Engineer: The target is methylated-DNA--[protein]-cysteine S-methyltransferase from the Terrabacteria group.

Target sequence: MKEETITVHGYHFRVCYEGEEIDGIYRTEQKGKKAGSPVVQKLESQLKEYWEGERKYFDVKLQMKGTDFQIACWKALLKIPYGETRSYQEIASMVGKEKACRAVGQAIHQNPFIIVVPCHRVISKNGSLGGYFYGEDMKRHLLEIEKSEPSHGIIDYRK

Starting minibinder: DVMEELMEMMREFFRSVDNEEEFNRNLVDFLEEVDRRAGDRASEREFAFFMFVLEQEWKRRYQ

Backbone model:
């Protein structure tokens, strides 16, 4: 497994990959360099387009590794459209695990693909952010970008 | 102490499964029982730690 560190829009990301598949995308404090590998160059370009408001969906290959429970939760996150949010209970319902909602919340926080698998689109029922493994500052910024797109519907983060 | 209870439940769960397929098949029922037993007694930080340890043990055994 190989890794590179990149910087996009002032945020630094450690990208783990194997061949043409991404194994992880993590926030780091280490300033990145220009991406060298083709797969990381593709991700870097798509992240730049996303931060500029030009991209809504990512076209990169992810190698998801985790328990079947974790993978089910992460795949459910991918179904949340750009500009929309869901509650933790709504995600638990999507995966048929309403009685394990706290565990669903932890699986969401354990998401190994920041931004690309959109855990930032999950908020508490009362509209609070509910935490974010990669920092609430970034979660707020990501939600603001998606909310401010002129061609998208209005996102209501409060109830 | 609720964390001692949850850790003992985790140890029993891992003793009750023989392989990764059984682990995955039974994991949701186990997590539902953990959620029920923890209730308000476990803080979010304590529950996050429990889930972290569970993931690490899964990795140790099956990865």
């Amino acid at each position: 497994m190989k890794e590179e560190t990149i910087t996009v829009h002032g945020y630094h990301f450690r990208v783990c990959y194997e061949g043409e598949e991404i194994d992880g995308i993590y926030r780091t404090e280490q300033k990145g360099k220009k991406a060298g590998s083709p797969v990381v160059q593709k991700l870097e370009s798509q992240l730049k387009e996303y931060w500029e408001g030009e991209r809504k969906y990512f076209d990169v290959k992810l190698q998801m590794k985790g328990t079947d429970f974790q993978i089910a939760c992460w795949k459910a996150l991918l179904k949340i459209p750009y500009g929309e949010t869901r509650s933790y209970q709504e995600i638990a319902s999507m995966v048929g695990k309403e009685k394990a909602c706290r565990a669903v919340g932890q699986a969401i926080h354990q998401n190994p693909f920041i931004i690309v698998v959109p855990c930032h689109r999950v908020i508490s029922k009362n509209g609070s952010l509910g935490g974010y493994f990669y920092g609430e500052d970034m979660k707020r910024h990501l939600l603001e970008i998606e909310k401010s797109e002129p061609s998208h519907g209005i996102i209501d983060y409060r109830k | 102490d609720v964390m001692e209870e949850l850790m003992e439940m985790m140890r029993e769960f891992f003793r009750s499964v023989d392989n990764e397929e059984e682990f995955n098949r039974n994991l949701v029922d186990f997590l539902e029982e953990v959620d029920r037993r923890a209730g308000d007694r476990a803080s979010e930080r304590e529950f996050a730690f429990f889930m972290f340890v569970l993931e690490q043990e899964w990795k140790r055994r099956y990865q």

All structures and outcomes discussed here come from computation, not from measurement.

What does Asn24Gln do to the binder?

Analyst: The mutant is expected to be a weaker binder than the starting design, which remains the reference. Asn24, in helix 2, rests against the target's Asp68 and hydrogen-bonds to its backbone. The longer glutamine keeps both interactions and also reaches Thr67, so the contacts don't explain the loss.

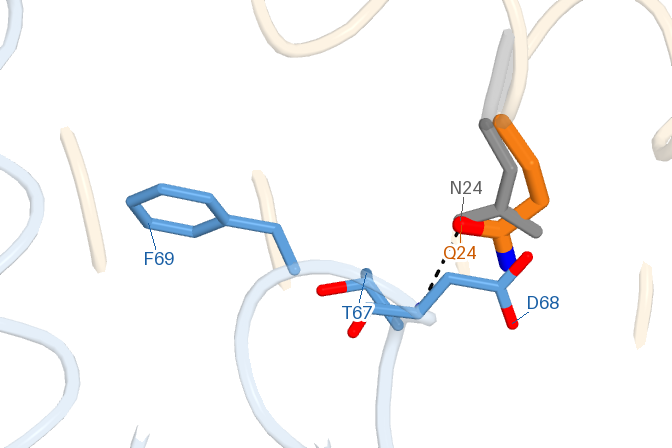
Asn24Gln beside target Thr67, Asp68 and Phe69, with the old side chain gray, the new one orange and target residues blue. Each close-up shows one of several predicted models, with close polar atoms joined by dashes; only those that persist from model to model count as bonds in the text.

Engineer: What about Phe52Arg, in helix 3?

Analyst: A much weaker binder is expected. Phe52 only grazes the target's Gln110, yet with arginine there the complex can't be placed reliably. The aromatic ring may help hold the binder's own helices together, a job that suits a charged side chain poorly.

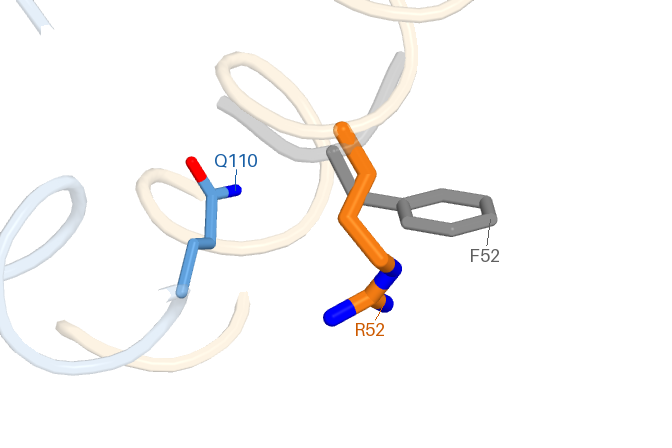
Phe52Arg near target Gln110.

Engineer: How does Trp58Tyr fare?

Analyst: It too is expected to be a far weaker binder. Trp58, late in helix 3, lies against the target's loop at Gly66 and Thr67, and the mutant has no dependable binding arrangement. Glycine leaves the backbone exposed, and tryptophan's broad double ring probably covers it better than a single ring can.

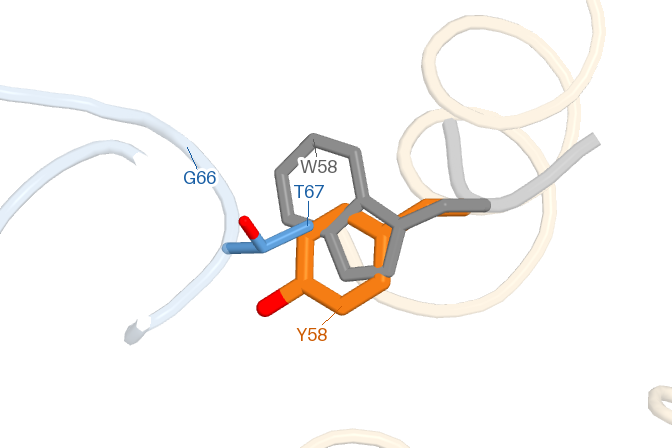
Trp58Tyr with target Gly66 and Thr67.

Engineer: And Met51Trp/Trp58Asn?

Analyst: The pair is expected to make a much weaker binder. Met51, in helix 3, normally nestles against the target's Ala103 and Gln106, but where this mutant would sit is uncertain. Tryptophan may crowd that spot, while asparagine gives up the ring over Gly66 and Thr67. Either could be responsible.

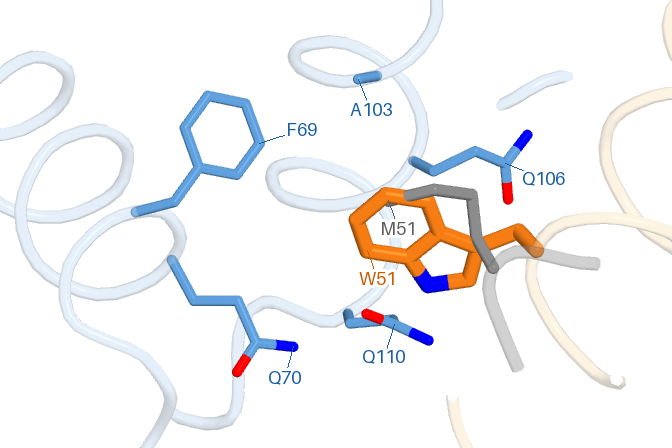
Met51Trp among target Phe69, Gln70, Ala103, Gln106 and Gln110.

Engineer: What happens with Asn24Leu/Gly39Glu?

Analyst: Expect a far weaker binder, with no trustworthy model of the complex. Leucine's side chain can't make Asn24's hydrogen bond to the target's Asp68. Gly39, in the loop between helices 2 and 3, bonds to target Arg102 through its backbone, and glutamate may resist the shape that requires. The two effects can't be separated.

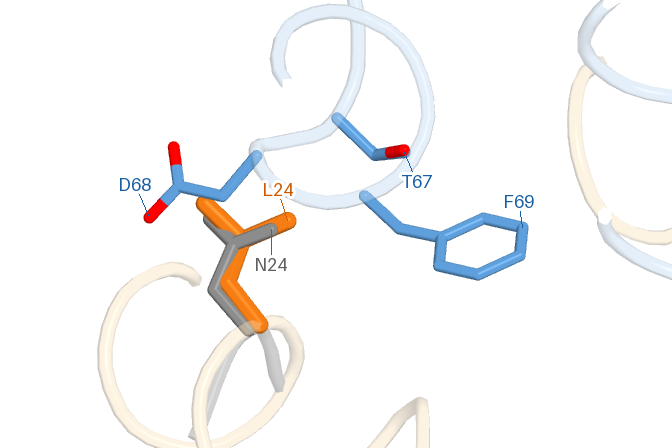
Asn24Leu laid onto the earlier design's pose, near target Thr67, Asp68 and Phe69.

Engineer: What comes of Leu31Tyr/Glu55Pro?

Analyst: This mutant is also expected to be a much weaker binder, and its position on the target is unresolved. Leu31, in helix 2, fills a hydrophobic spot against the target's Phe69 and Ala103, where tyrosine may be too large. Glu55 only brushes target Gln70 and Gln110, but proline could kink helix 3.

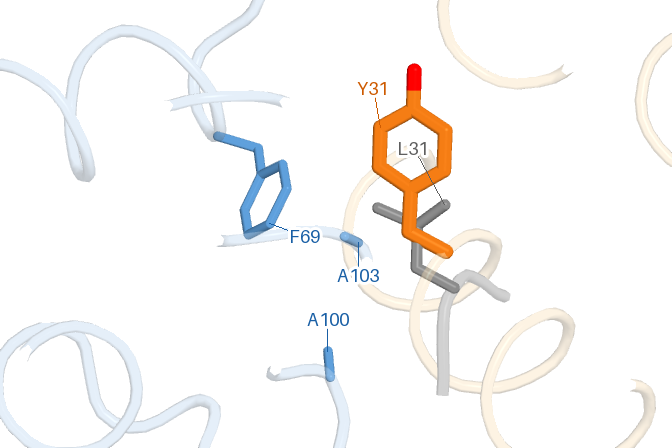
Leu31Tyr facing target Phe69, Ala100 and Ala103.

Engineer: How about Glu32Asp/Trp58Phe?

Analyst: It is expected to be a weaker binder. Glu32, in helix 2, leans on the target's Lys99 and Ala100, whereas the shorter aspartate just skims Lys99. Phe58 still meets Gly66 and Thr67, with a smaller ring. Elsewhere, binder Val28 gains contact with target Phe69, and binder Asp35 loses contact with Arg102. Either shortened side chain might account for the decline.

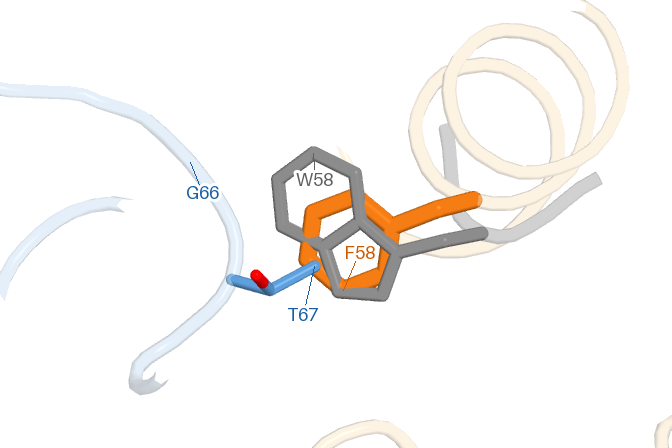
Trp58Phe with target Gly66 and Thr67.

Engineer: And Glu32Lys/Ala48Met?

Analyst: A far weaker binder is expected, with no convincing placement. Lysine puts a positive charge where Glu32 met the target's Lys99, which could repel it. Ala48, in helix 3, has only marginal contact with target Gln106, and methionine may not fit there. Neither change is isolated.

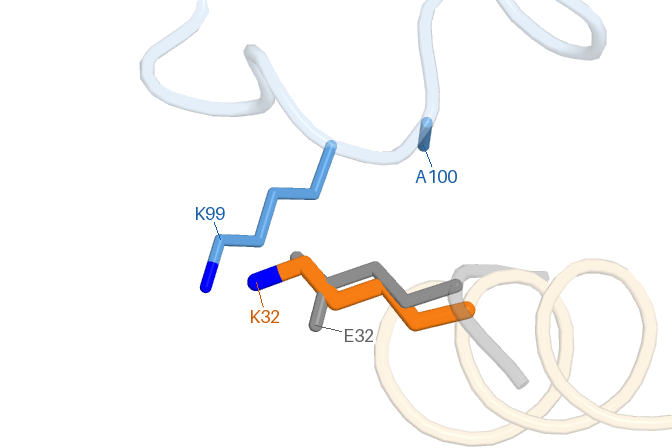
Glu32Lys near target Lys99 and Ala100.

Engineer: What does Glu55Val do?

Analyst: This mutant is expected to be a stronger binder, and it becomes the reference. Where glutamate hardly reached the target's Gln70 and Gln110, valine settles against Gln70. A compact nonpolar group probably fits this edge of the interface better than a flexible, charged one that prefers water.

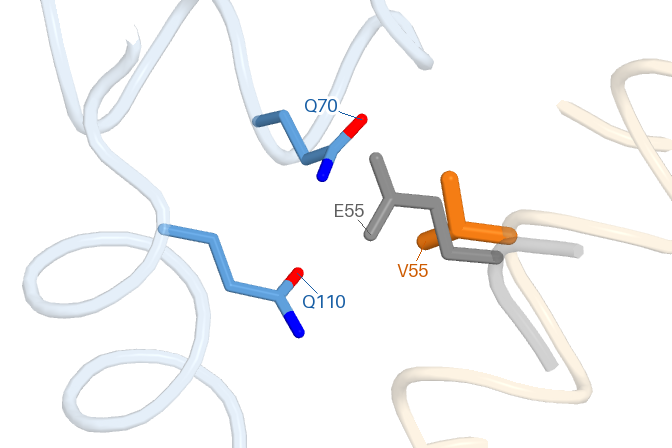
Glu55Val beside target Gln70 and Gln110.

Engineer: With Val55 in place, what about Phe47Trp?

Analyst: It is expected to be a much weaker binder. Phe47, in helix 3, sits against the target's Arg102, Ala103 and Gln106, and tryptophan loses Ala103. On the binder, Val55 also lets go of Gln70 and Asp35 no longer presses on Arg102, although Val28 gains Phe69. The larger ring seems to shift the whole fit.

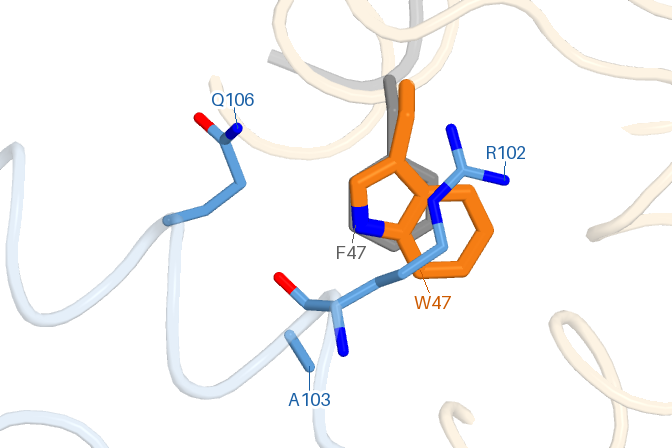
Phe47Trp against target Arg102, Ala103 and Gln106.

Engineer: How does Asp35Asn compare?

Analyst: It is expected to be about as strong a binder as the reference, so it isn't kept. In the reference, Asp35 of helix 2 contacts the target's Ala100 and Arg102 and hydrogen-bonds to the backbone of Cys101 and Arg102. Asparagine bonds to the Lys99 backbone instead, and binder Glu32 loses Ala100. The contacts don't show why that trade comes out even.

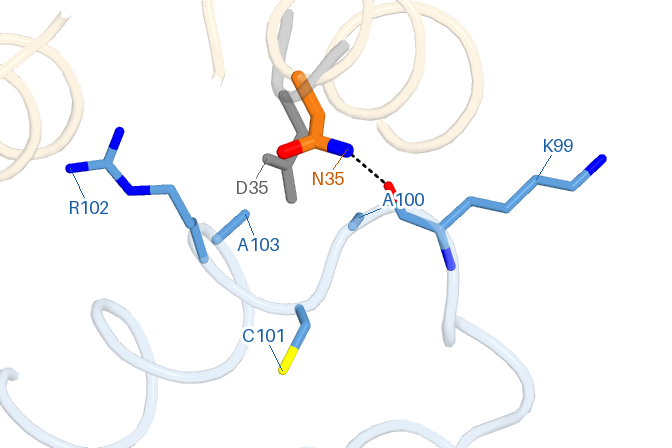
Asp35Asn beside the target stretch from Lys99 to Ala103.

Engineer: What about Asn24Gln/Leu27Gln?

Analyst: Together they are expected to make a stronger binder, and both join Val55 in the reference. Gln24 again keeps the bond to the target's Asp68 backbone and adds Thr67. Leu27, also in helix 2, simply rested on Thr67, while glutamine hydrogen-bonds to it and reaches Phe69, which suits a residue as polar as threonine. Asn24Gln alone was unfavorable earlier, which points toward Gln27, but Gln27 has no test by itself.

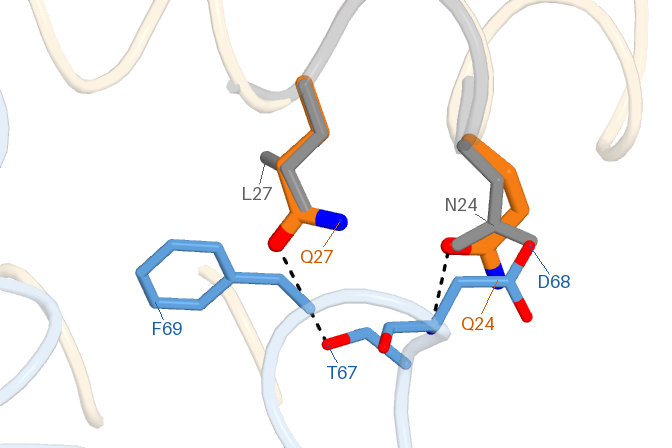
Asn24Gln/Leu27Gln with target Thr67, Asp68 and Phe69.

Engineer: And Glu32Gln?

Analyst: Expect a weaker binder. Glu32 now touches only the target's Lys99, and glutamine adds Ala100, so lost contact isn't the cause. The negative charge probably helps beside that lysine, even without a modelled salt bridge. With the aspartate and lysine mutants, this suggests that both charge and length matter.

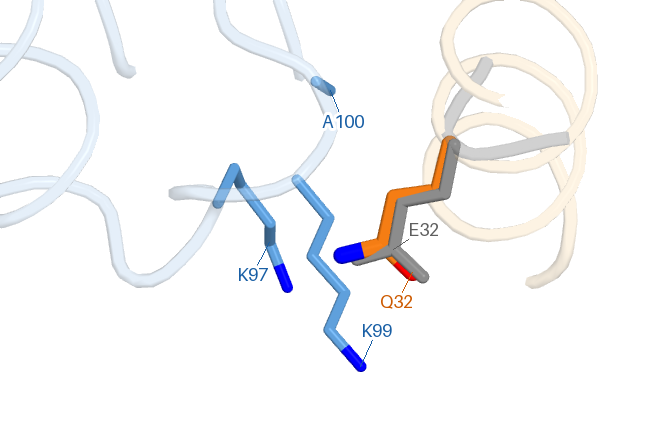
Glu32Gln near target Lys97, Lys99 and Ala100.

Engineer: What is the effect of Met9Arg/Asp35Glu?

Analyst: The mutant is expected to be a stronger binder, and both changes enter the reference. Position 9, in helix 1, has no lasting contact with the target before or after. Glu35 keeps aspartate's contacts and its bonds to the target's Cys101 and Arg102 backbone, and also lies against Cys101. Binder Gln27 loses Phe69. The longer acid may fit better, but an indirect contribution from Arg9 can't be excluded.

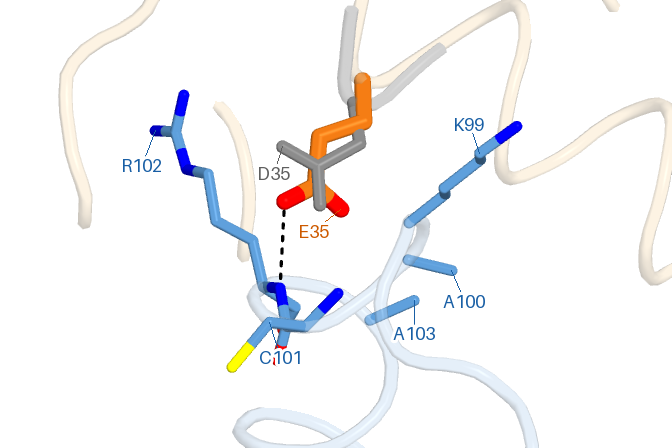
Asp35Glu beside the target stretch from Lys99 to Ala103.

Engineer: How about Phe47Trp/Met51Asn?

Analyst: A weaker binder is expected. Trp47 retains only the target's Arg102 and Asn51 only Gln106, so both leave Ala103. Binder Asp40 gains a salt bridge to Arg102, but the loop's backbone bonds to it from Gly39, Ala42 and Ser43 disappear. The new ion pair apparently can't make up for those losses.

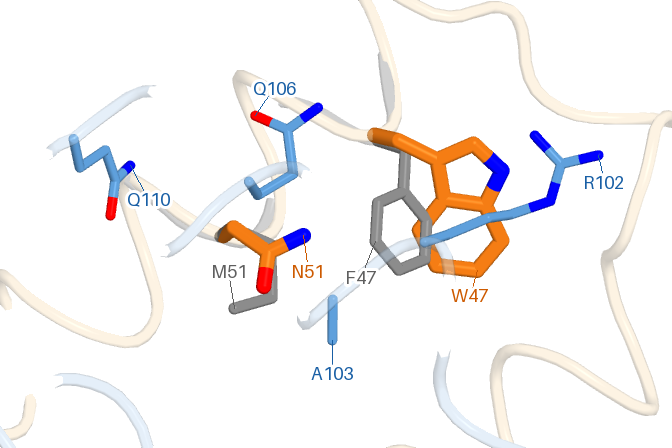
Phe47Trp/Met51Asn with target Arg102, Ala103, Gln106 and Gln110.

Engineer: And Ser43Ala?

Analyst: It is expected to be a far weaker binder, with no reliable bound position. Ser43 bonds to the target's Arg102 through its backbone, which alanine also has, so that contact alone doesn't explain it. The serine hydroxyl may cap the start of helix 3 and hold the loop in shape.

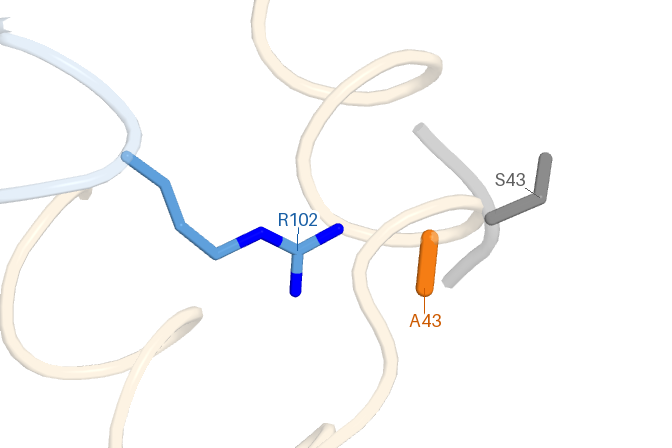
Ser43Ala laid onto the earlier design's pose, near target Arg102.

Engineer: Which design is best overall?

Analyst: The one carrying Met9Arg/Asn24Gln/Leu27Gln/Asp35Glu/Glu55Val. It is expected to be a much stronger binder than the start, and its interface is predicted with confidence.

Final minibinder: DVMEELMERMREFFRSVDNEEEFQRNQVDFLEEVERRAGDRASEREFAFFMFVLVQEWKRRYQ

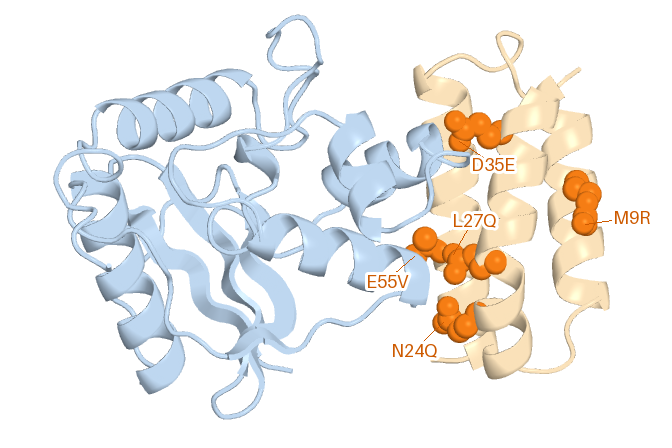
The whole final complex, with the target pale blue, the binder pale orange and the side chains that differ from the start as orange spheres.

Engineer: So what does this target want from a binder?

Analyst: Along the target's Gly66 to Asp68, the predictions favor a broad ring at binder position 58 and hydrogen-bonding glutamines, as a pair, at 24 and 27, with Phe23 alongside. Around target Phe69, Ala103 and Gln106, they favor the snug hydrophobic set of Leu31, Phe47 and Met51, with a compact Val55 against Gln70. Facing target Lys99 to Arg102, they favor glutamate at 32 and, less certainly, at 35, plus a loop whose Gly39, Ala42 and Ser43 offer backbone bonds to Arg102.

They disfavor enlarging Phe47, shrinking Trp58, neutralizing Glu32, putting arginine at 52 and removing the Ser43 hydroxyl. Extra bulk at 31, 48 or 51, proline at 55 and replacing Gly39 also look risky, though each appears only alongside another change.